Designing a nanobody against a Clostridium CARDB domain-containing protein

The target is a CARDB domain-containing protein from Clostridium, possibly a single domain of it. The site of interest combines beta strands with neighboring loops that carry acidic side chains.

Target sequence: MYVIPQVLPTIFVVNKSDQDLEDIFITIEDYRAKDPKIKKIKCGDTKTISIYNRGYAGTKALYLYHYDKNNVKHQYIIYDQMTAGYCNNIRVLITSVDKTGSLHFSVTLDYDNTRTH

Starting nanobody (VHH) sequence: DVQLVESGGGLVNPGGSLRLSCAASGRTISNKVMGWFRQAPGKEREFVVAILRKTPFHDAVSLEGRFTISRDNAKNTVYLQINSLRPEDTAVYYCASSLPGPTGSLRSEGFYAYWGQGTLVTVSS

Folding the sequences together gives this model.
Amino acid sequence: MYVIPQVLPTIFVVNKSDQDLEDIFITIEDYRAKDPKIKKIKCGDTKTISIYNRGYAGTKALYLYHYDKNNVKHQYIIYDQMTAGYCNNIRVLITSVDKTGSLHFSVTLDYDNTRTH
Amino acid sequence: DVQLVESGGGLVNPGGSLRLSCAASGRTISNKVMGWFRQAPGKEREFVVAILRKTPFHDAVSLEGRFTISRDNAKNTVYLQINSLRPEDTAVYYCASSLPGPTGSLRSEGFYAYWGQGTLVTVSS
């Protein structure tokens, strides 16, 4: 008897900025389903979210996006090698929000943590 | 490493159209994000549009679909089609290229490692 492992990637969004973040979306290039959303990440908090990444071929970009106070979309590549069935953790460390409403961040892949925690 | 050369700029009438080209040499652009920026006289350089693989990334609001990016990987070239030209589109237009495997904002200048020298577009008033 084999147990099929969980294969959805987990995205950790760490808010180390000086403001609360609202309505943070995750999507994949040419995604045809509803984009997952994190409603709010308070200063100093971490939220996790998963995205269904099956039913496509080849390599796609994983995006994070949000809208600023002027309803302008800000979109970022957080991983550009997404394949169907990718399941490793992706950690997005948000360090600031600039005057234009853009997020500044770094990304770490947690290969060492994919099977533990 | 990679050289980017823009061409196709010039003097055009309002309401006209123009196609800019960005020829890359030295390295293939097929696995890179390619972007267009512009700098109007006395202004900071601003993002226009970018393309990742075959998917364009548009600023959904400010340019109202007048700017269309495309790429021809066989010619190692990226294009910017500009329609319905207005005097405020007068600027030097720059082509830019990311490194492979980029993360960050496609709108940010820091996302792009290589830049062309620019091509001037002047829209008569």
């Amino acid at each position: 008897m084999y147990v099929i492992p969980q294969v959805l990637p987990t995205i950790f969004v760490v808010n180390k900025s000086d403001q609360d973040l609202e309505d943070i979306f995750i999507t994949i290039e040419d995604y045809r389903a509803k984009d997952p959303k994190i409603k709010k990440i308070k200063c100093g908090d971490t939220k996790t979210i998963s995205i269904y990444n099956r039913g496509y071929a080849g390599t796609k970009a994983l995006y994070l996006y949000h809208y600023d106070k002027n309803n302008v979309k800000h979109q970022y590549i957080i991983y550009d090698q997404m394949t169907a069935g990718y399941c490793n953790n992706i950690r997005v460390l948000i360090t600031s929000v600039d005057k234009t409403g853009s997020l500044h961040f770094s990304v770490t892949l947690d290969y060492d943590n994919t099977r533990t925690h | 490493d990679v050289q980017l050369v823009e061409s196709g700029g010039g003097l055009v009438n309002p309401g006209g159209s123009l196609r800019l080209s960005c020829a890359a040499s030295g390295r293939t652009i097929s696995n890179k994000v390619m972007g267009w920026f512009r700098q109007a006289p006395g202004k900071e350089r601003e993002f226009v549009v970018a393309i990742l693989r075959k998917t364009p990334f548009h600023d959904a609001v400010s340019l109202e679909g007048r700017f269309t990016i495309s790429r021809d990987n066989a010619k190692n070239t990226v294009y910017l089609q500009i329609n319905s030209l207005r005097p405020e589109d007068t600027a030097v237009y720059y082509c830019a290229s990311s490194l492979p495997g980029p993360t960050g904002s496609l709108r940010s200048e820091g996302f792009y490692a290589y830049w062309g020298q620019g091509t001037l577009v002047t829209v008569s008033s």

All structures and binding effects described here come from computation, not experiment. Residues are numbered sequentially along each chain, without an antibody numbering scheme. Each mutant is made from, and compared with, the baseline, meaning the best design so far. The first baseline is the starting nanobody, which has no reliable modelled position on the target.

1. Which is predicted to bind more tightly, the starting nanobody or a mutant with Leu52 to Asn in CDR2 and Pro102 to Lys in CDR3? The mutant, which becomes the baseline. The binder now takes a defined position, with Asn52 hydrogen bonding to target Tyr63 and Lys102 grazing target Ile77. An amide suits a tyrosine hydroxyl, and removing proline may free the CDR3 backbone, but neither substitution can be credited alone.

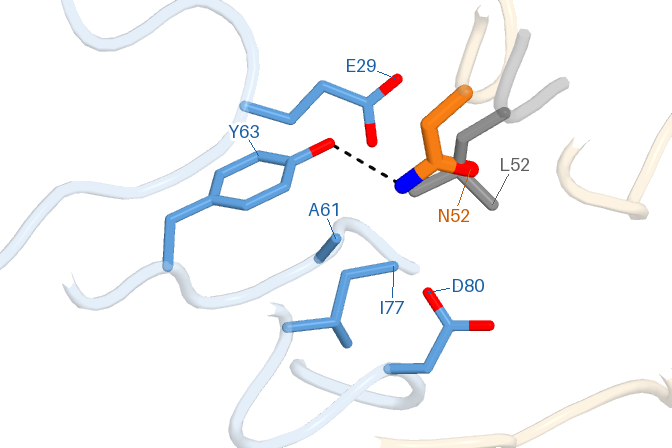
Leu52 to Asn, with the old side chain in gray, the new one in orange, and target residues including Tyr63 and Ile77 in blue. These views use one predicted model apiece and draw its polar contacts as dashes; the description keeps to bonds found in a majority of the models.

2. Would Phe57 to Leu in CDR2 hurt the binder's predicted grip? No, it would improve it, and the substitution is kept. Phenylalanine rests against target Gln75, which leucine only brushes. Meanwhile, binder Leu106 gains a backbone-to-backbone hydrogen bond with that same glutamine. The benefit may therefore come from CDR3 settling against the target strand more than from leucine's own contact.

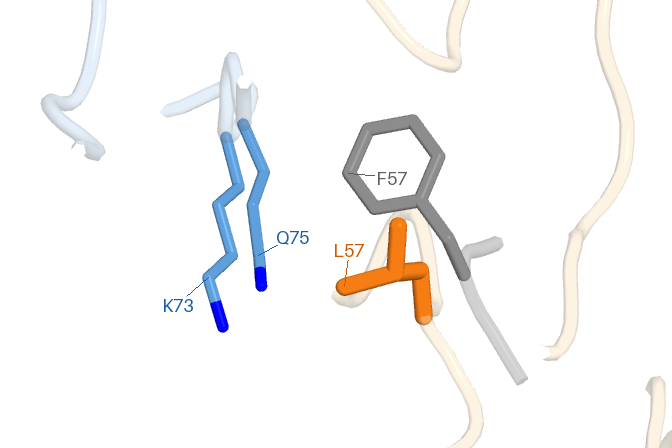
Phe57 to Leu, beside target Lys73 and Gln75.

3. Does Gly104 to Arg in CDR3 enhance predicted affinity over the baseline? No, it greatly diminishes it, so glycine stays. Gly104 pairs its backbone with that of target Ile77, whereas the mutant cannot be placed reliably at all. Having no side chain, glycine probably allows a close approach or a backbone shape that bulky arginine cannot match.

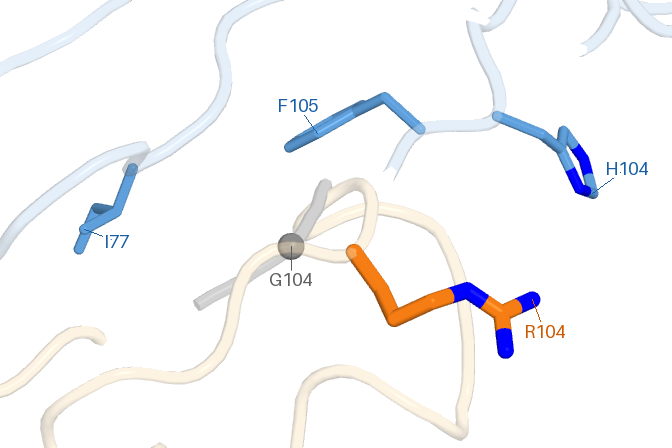
Gly104 to Arg, with target Ile77, His104 and Phe105.

4. Does Ser105 to Glu in CDR3 help or harm modelled binding? It helps, and joins the baseline. Serine simply lies against target Tyr76. Glutamate keeps that contact, packs against target His74, and hydrogen bonds to both His74 and target Ser102. Its longer side chain appears to carry a hydrogen bond acceptor to partners beyond serine's reach.

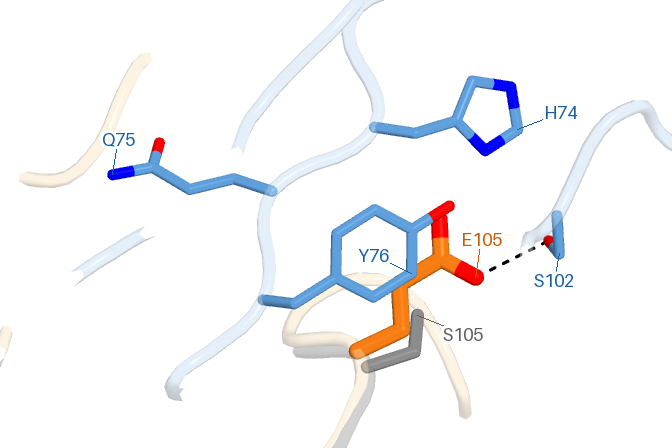
Ser105 to Glu, among target His74, Tyr76 and Ser102.

5. Which should bind more tightly, the baseline or a mutant with Leu57 to Gly and Gly104 to Asp? The baseline, by a wide predicted margin. Leu57's contact, by now with target Tyr63, disappears, as does Gly104's backbone bond to target Ile77, and neither replacement finds a steady partner. The binder shifts, bringing its Lys54 against target Glu29 but separating its Arg53, His58 and Leu106 from target Asp80, Lys73 and Gln75, respectively. Either substitution could contribute.

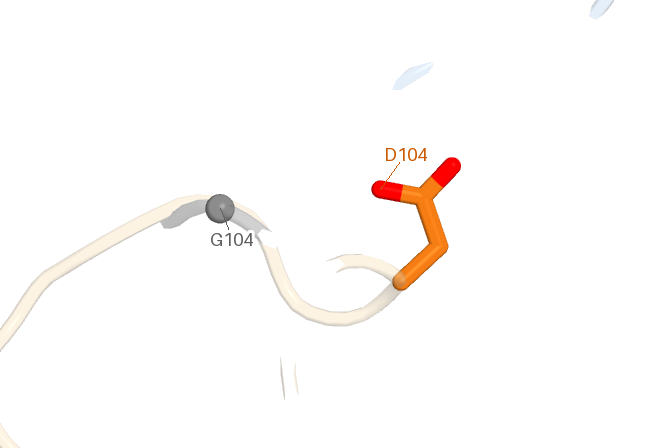
Gly104 to Asp, with the old binder overlaid on the new pose and no target residue near enough to draw.

6. Would Arg53 to Leu in CDR2 loosen the binder's hold? Yes, predicted binding weakens, and arginine is retained. Arg53 forms salt bridges with target Glu29 and Asp80 and hydrogen bonds to the Asp80 backbone. Leucine preserves only the packing against Glu29. A new contact between binder Thr103 and target Ile78 does not make up the difference, suggesting that these acidic loops favor a positive partner.

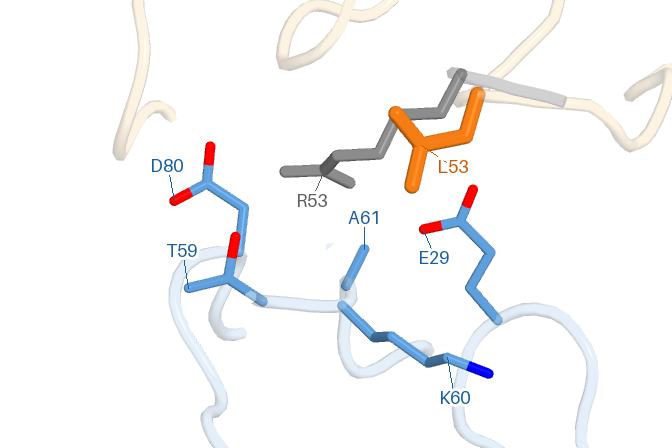
Arg53 to Leu, near target Glu29, Thr59, Lys60 and Asp80.

7. Does combining Leu57 to Phe with Lys102 to Arg raise computed affinity? Yes, greatly, and both are carried forward. Phe57 trades leucine's contact with target Tyr63 for packing against target Lys73 and Gln75, while Arg102, like lysine, only skims target Ile77. Binder Arg53 adds a hydrogen bond to target Thr59 and contact with Lys60, and binder Thr55 gains a hydrogen bond to target Glu29, although binder His58 eases away from Lys73. Since leucine outperforms phenylalanine in mutant 2, the preference at 57 may depend on its surroundings, or Arg102 may contribute in a way its contacts do not reveal.

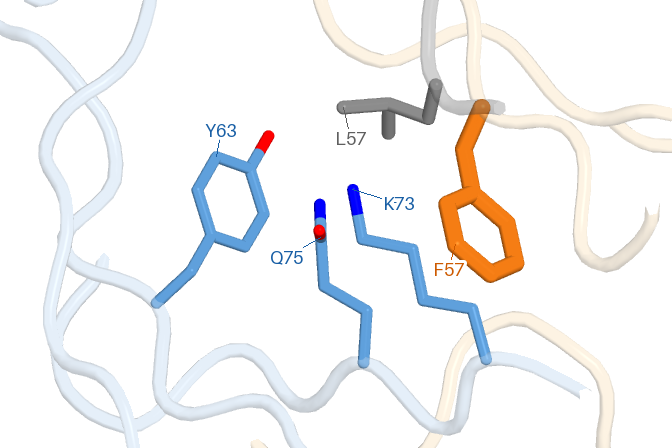
Leu57 to Phe, alongside target Tyr63, Lys73 and Gln75.

8. Between the baseline and a mutant with Lys54 to Asp and Phe57 to Ile, both in CDR2, which is the tighter predicted binder? The baseline, by far. Ile57 lies against target Tyr63 instead of Lys73 and Gln75. Position 54 hardly meets target Glu29 either way, though aspartate could be repelled by it. Binder Arg53 also loses packing with target Glu29 and Lys60, and binder Asp59 with target Val72. The effects of the substitutions cannot be separated.

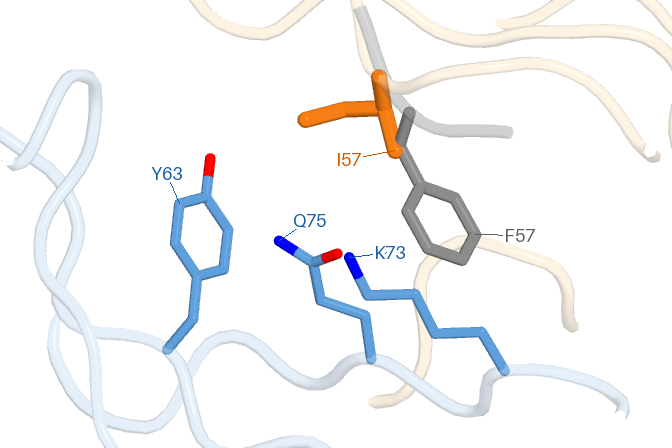
Phe57 to Ile, with target Tyr63, Lys73 and Gln75.

9. Would Asp59 to His in CDR2 weaken the modelled grip? Yes, severely, so aspartate stays. Both residues touch target Val72 and form a backbone hydrogen bond with target Lys73, so the local contacts do not explain the result. Binder Arg107, however, loses its packing against target Val72 and His74, which points to an indirect effect on CDR3.

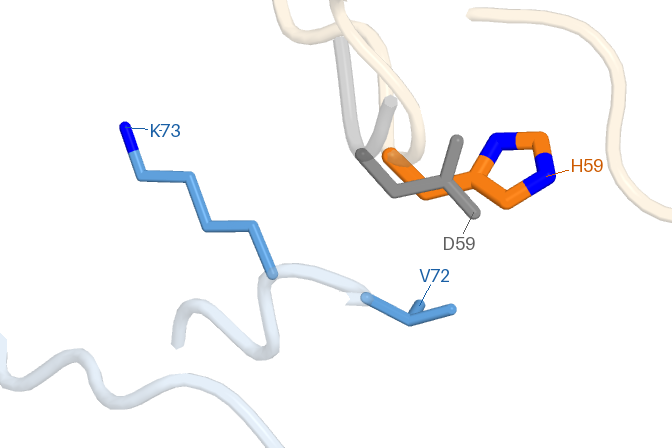
Asp59 to His, next to target Val72 and Lys73.

10. Is reverting Glu105 to Ser expected to help or harm binding? It harms it greatly and is not kept. Serine still touches target Tyr76 but gives up the hydrogen bonds to target His74 and Ser102. Binder Asp59 also lets go of target Val72 and Lys73, and binder Arg107 of Val72. This agrees with mutant 4 and suggests that glutamate steadies neighboring contacts as well as making its own.

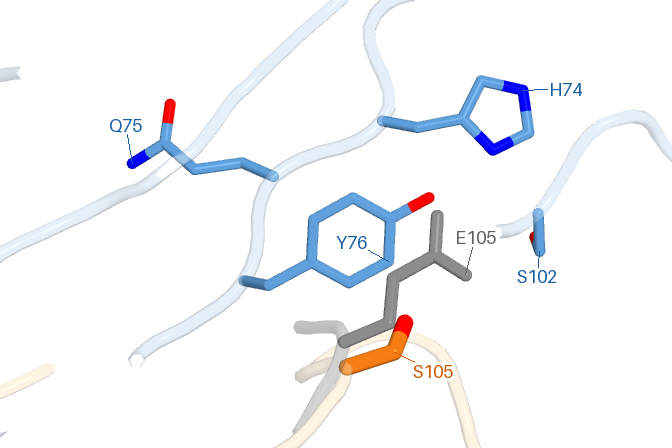
Glu105 to Ser, near target His74, Tyr76 and Ser102.

11. Does Arg107 to Pro in CDR3 improve on the baseline's predicted affinity? No, it falls steeply, and the baseline stands. Arginine lies across target Val72 and His74, while the proline mutant has no dependable docking position. Proline removes the long side chain and constrains the backbone, which may disturb the adjacent stretch of CDR3 that pairs with the target strand.

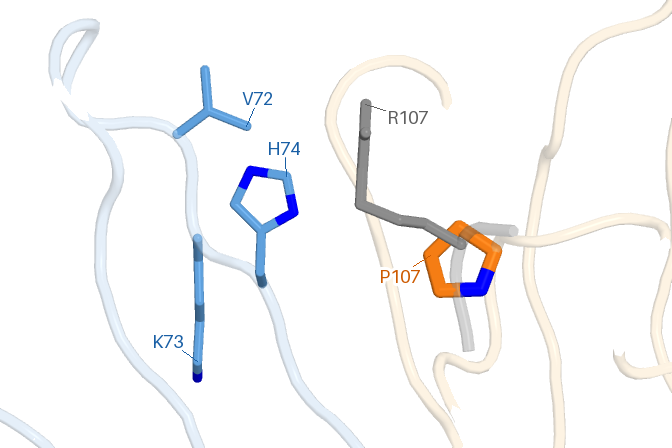
Arg107 to Pro, beside target Val72, Lys73 and His74.

12. Which is computed to hold the target better, the baseline or a CDR3 mutant with Gly101 to Arg and Arg102 to Gly? The baseline, which stays. Arg101 packs against target Gln81, where glycine only grazes target Asp80. Gly102 keeps a faint contact with target Ile77 and also brushes Asp80. Binder Asp59 loses its backbone bond to target Lys73, so moving the arginine along the loop seems to cost more than the new packing returns.

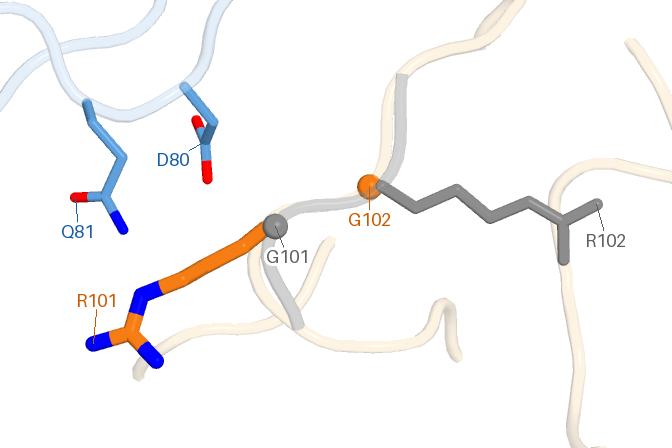
Gly101 to Arg and Arg102 to Gly, with target Asp80 and Gln81.

13. Would Thr55 to Asn in CDR2 hurt predicted binding? Yes, badly, and threonine is retained. Asparagine keeps threonine's packing and hydrogen bond with target Glu29 and even adds a hydrogen bond to target Asp30. Elsewhere, binder Asp59 loses its backbone bond to target Lys73, and binder Arg107 leaves target Val72. The extra polar contact may come at the price of a poorer fit along the strand.

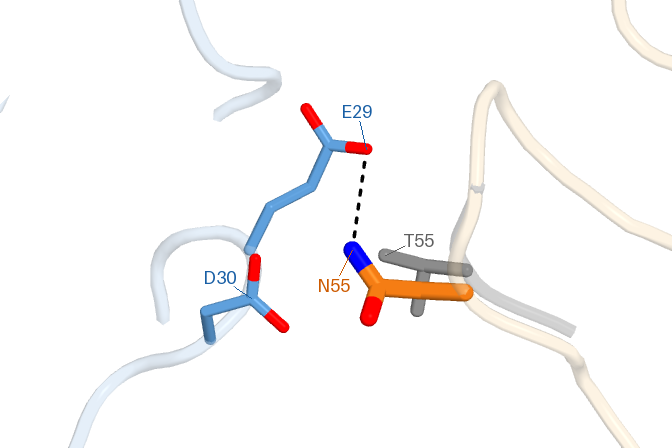
Thr55 to Asn, near target Glu29 and Asp30.

14. Does Glu105 to Asp help or harm computed binding? It does great harm, so glutamate remains. Aspartate has the same charge but is shorter by a methylene group. Like serine, it touches target Tyr76 without hydrogen bonding to target His74 or Ser102, and binder Asp59 again parts from target Val72 and Lys73. Negative charge alone appears insufficient without glutamate's reach.

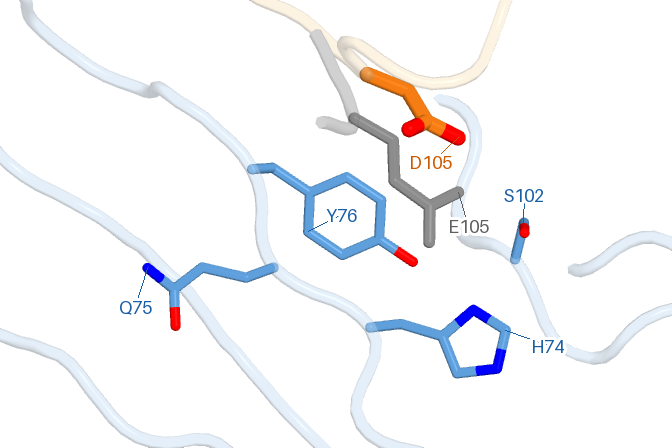
Glu105 to Asp, among target His74, Tyr76 and Ser102.

15. Does the Arg53 to His mutant show enhanced predicted affinity? No, it is much diminished, and the mutant is dropped. Histidine touches and hydrogen bonds to target Glu29, but the salt bridges vanish, along with the contacts to target Thr59, Lys60 and the Asp80 backbone. Binder Asp59 and Arg107 lose strand contacts too. Shorter and mostly neutral, histidine probably cannot span the acidic loops as arginine does.

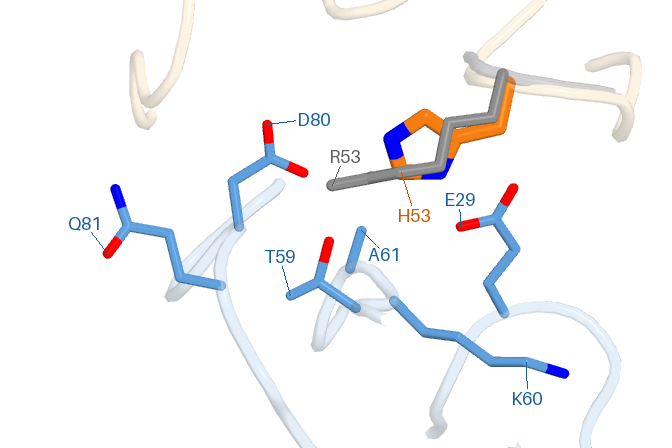
Arg53 to His, with target Glu29, Thr59, Lys60 and Asp80.

16. If Gly104 to Arg is paired with Arg107 to Thr, is the mutant or the baseline expected to bind more tightly? The baseline, by a large margin. There, Gly104 bonds to the backbone of target Ile77 and Arg107 rests on target Val72 and His74, whereas the mutant has no trustworthy placement. Arg104 alone has that effect in mutant 3, so this says little about threonine at 107.

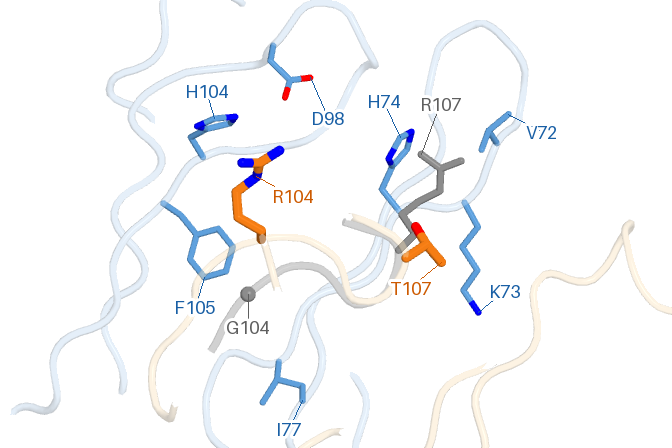
Gly104 to Arg and Arg107 to Thr, with target residues including Val72, His74 and Ile77.

17. Would Thr55 to Glu together with His58 to Phe in CDR2 weaken the predicted grip? Yes, sharply, and neither is kept. Threonine's hydrogen bond to target Glu29 gives way to a close approach of negative charges. Phe58 finds no lasting contact, where histidine lightly touches target Lys73, and binder Asp59 and Arg107 lose strand contacts. Repulsion is a plausible cause, although Glu55 is not tested alone.

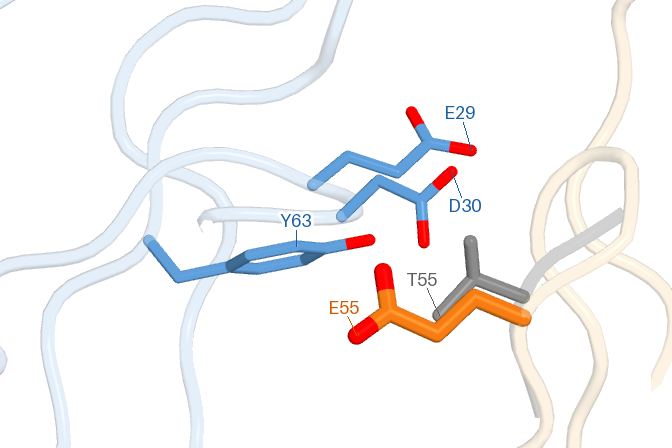
Thr55 to Glu, near target Glu29, Asp30 and Tyr63.

18. Does Arg53 to His with Asp59 to Leu help or harm modelled binding? It harms it greatly, leaving the baseline unchanged. His53 merely rests against target Glu29, without arginine's salt bridges or hydrogen bonds. Leu59 lacks the backbone bond to target Lys73 and scarcely reaches target Val72, which binder Arg107 also leaves. His53 is already damaging alone, so leucine's share is uncertain.

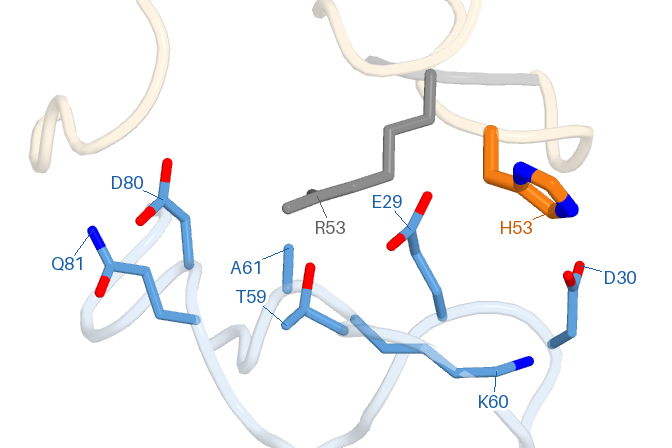
Arg53 to His, among target residues including Glu29, Thr59, Lys60 and Asp80.

The best design overall is mutant 7, which is predicted to bind far better than the starting nanobody, with a confidently modelled interface. It carries Leu52 to Asn, Pro102 to Arg and Ser105 to Glu, with position 57 back at its original phenylalanine.

Final sequence: DVQLVESGGGLVNPGGSLRLSCAASGRTISNKVMGWFRQAPGKEREFVVAINRKTPFHDAVSLEGRFTISRDNAKNTVYLQINSLRPEDTAVYYCASSLPGRTGELRSEGFYAYWGQGTLVTVSS

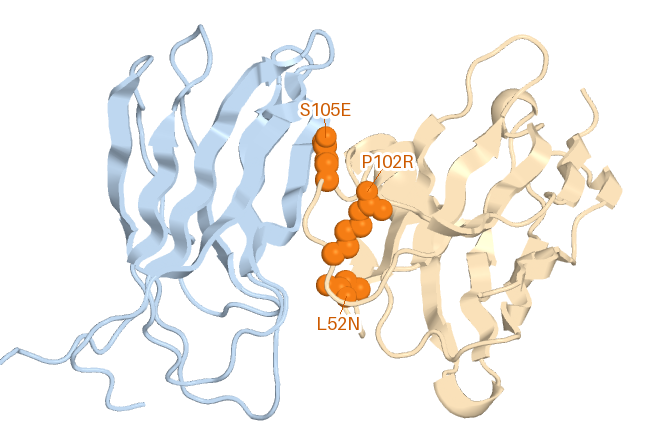
The final complex, with the target in pale blue, the binder in pale orange, and side chains that differ from the start as orange spheres.

The predictions favor a binder that pairs its backbone with the target strand running through Val72 to Ile78. Binder Asp59, Gly104 and Leu106 bond to target Lys73, Ile77 and Gln75, respectively. Along this strand, the favored residues are aspartate at 59, glycine at 104, and a glutamate at 105 long enough to reach target His74 and Ser102. Binder Thr103 adds packing against target Ile77 and Ile78, and binder Arg107 against Val72 and His74. Position 57 suits a hydrophobic side chain, with phenylalanine against target Lys73 and Gln75 in the final setting.

At the acidic loops, the predictions favor arginine at binder position 53 to bridge target Glu29 and Asp80, and a small, neutral threonine at 55 to hydrogen bond with Glu29. Nearby, binder Asn52 offers a polar partner to target Tyr63. The changes to avoid are a bulky or charged residue at 104, a shorter one at 105, proline at 107, histidine at 59, asparagine at 55, loss of arginine at 53 and, less certainly, acidic side chains facing target Glu29.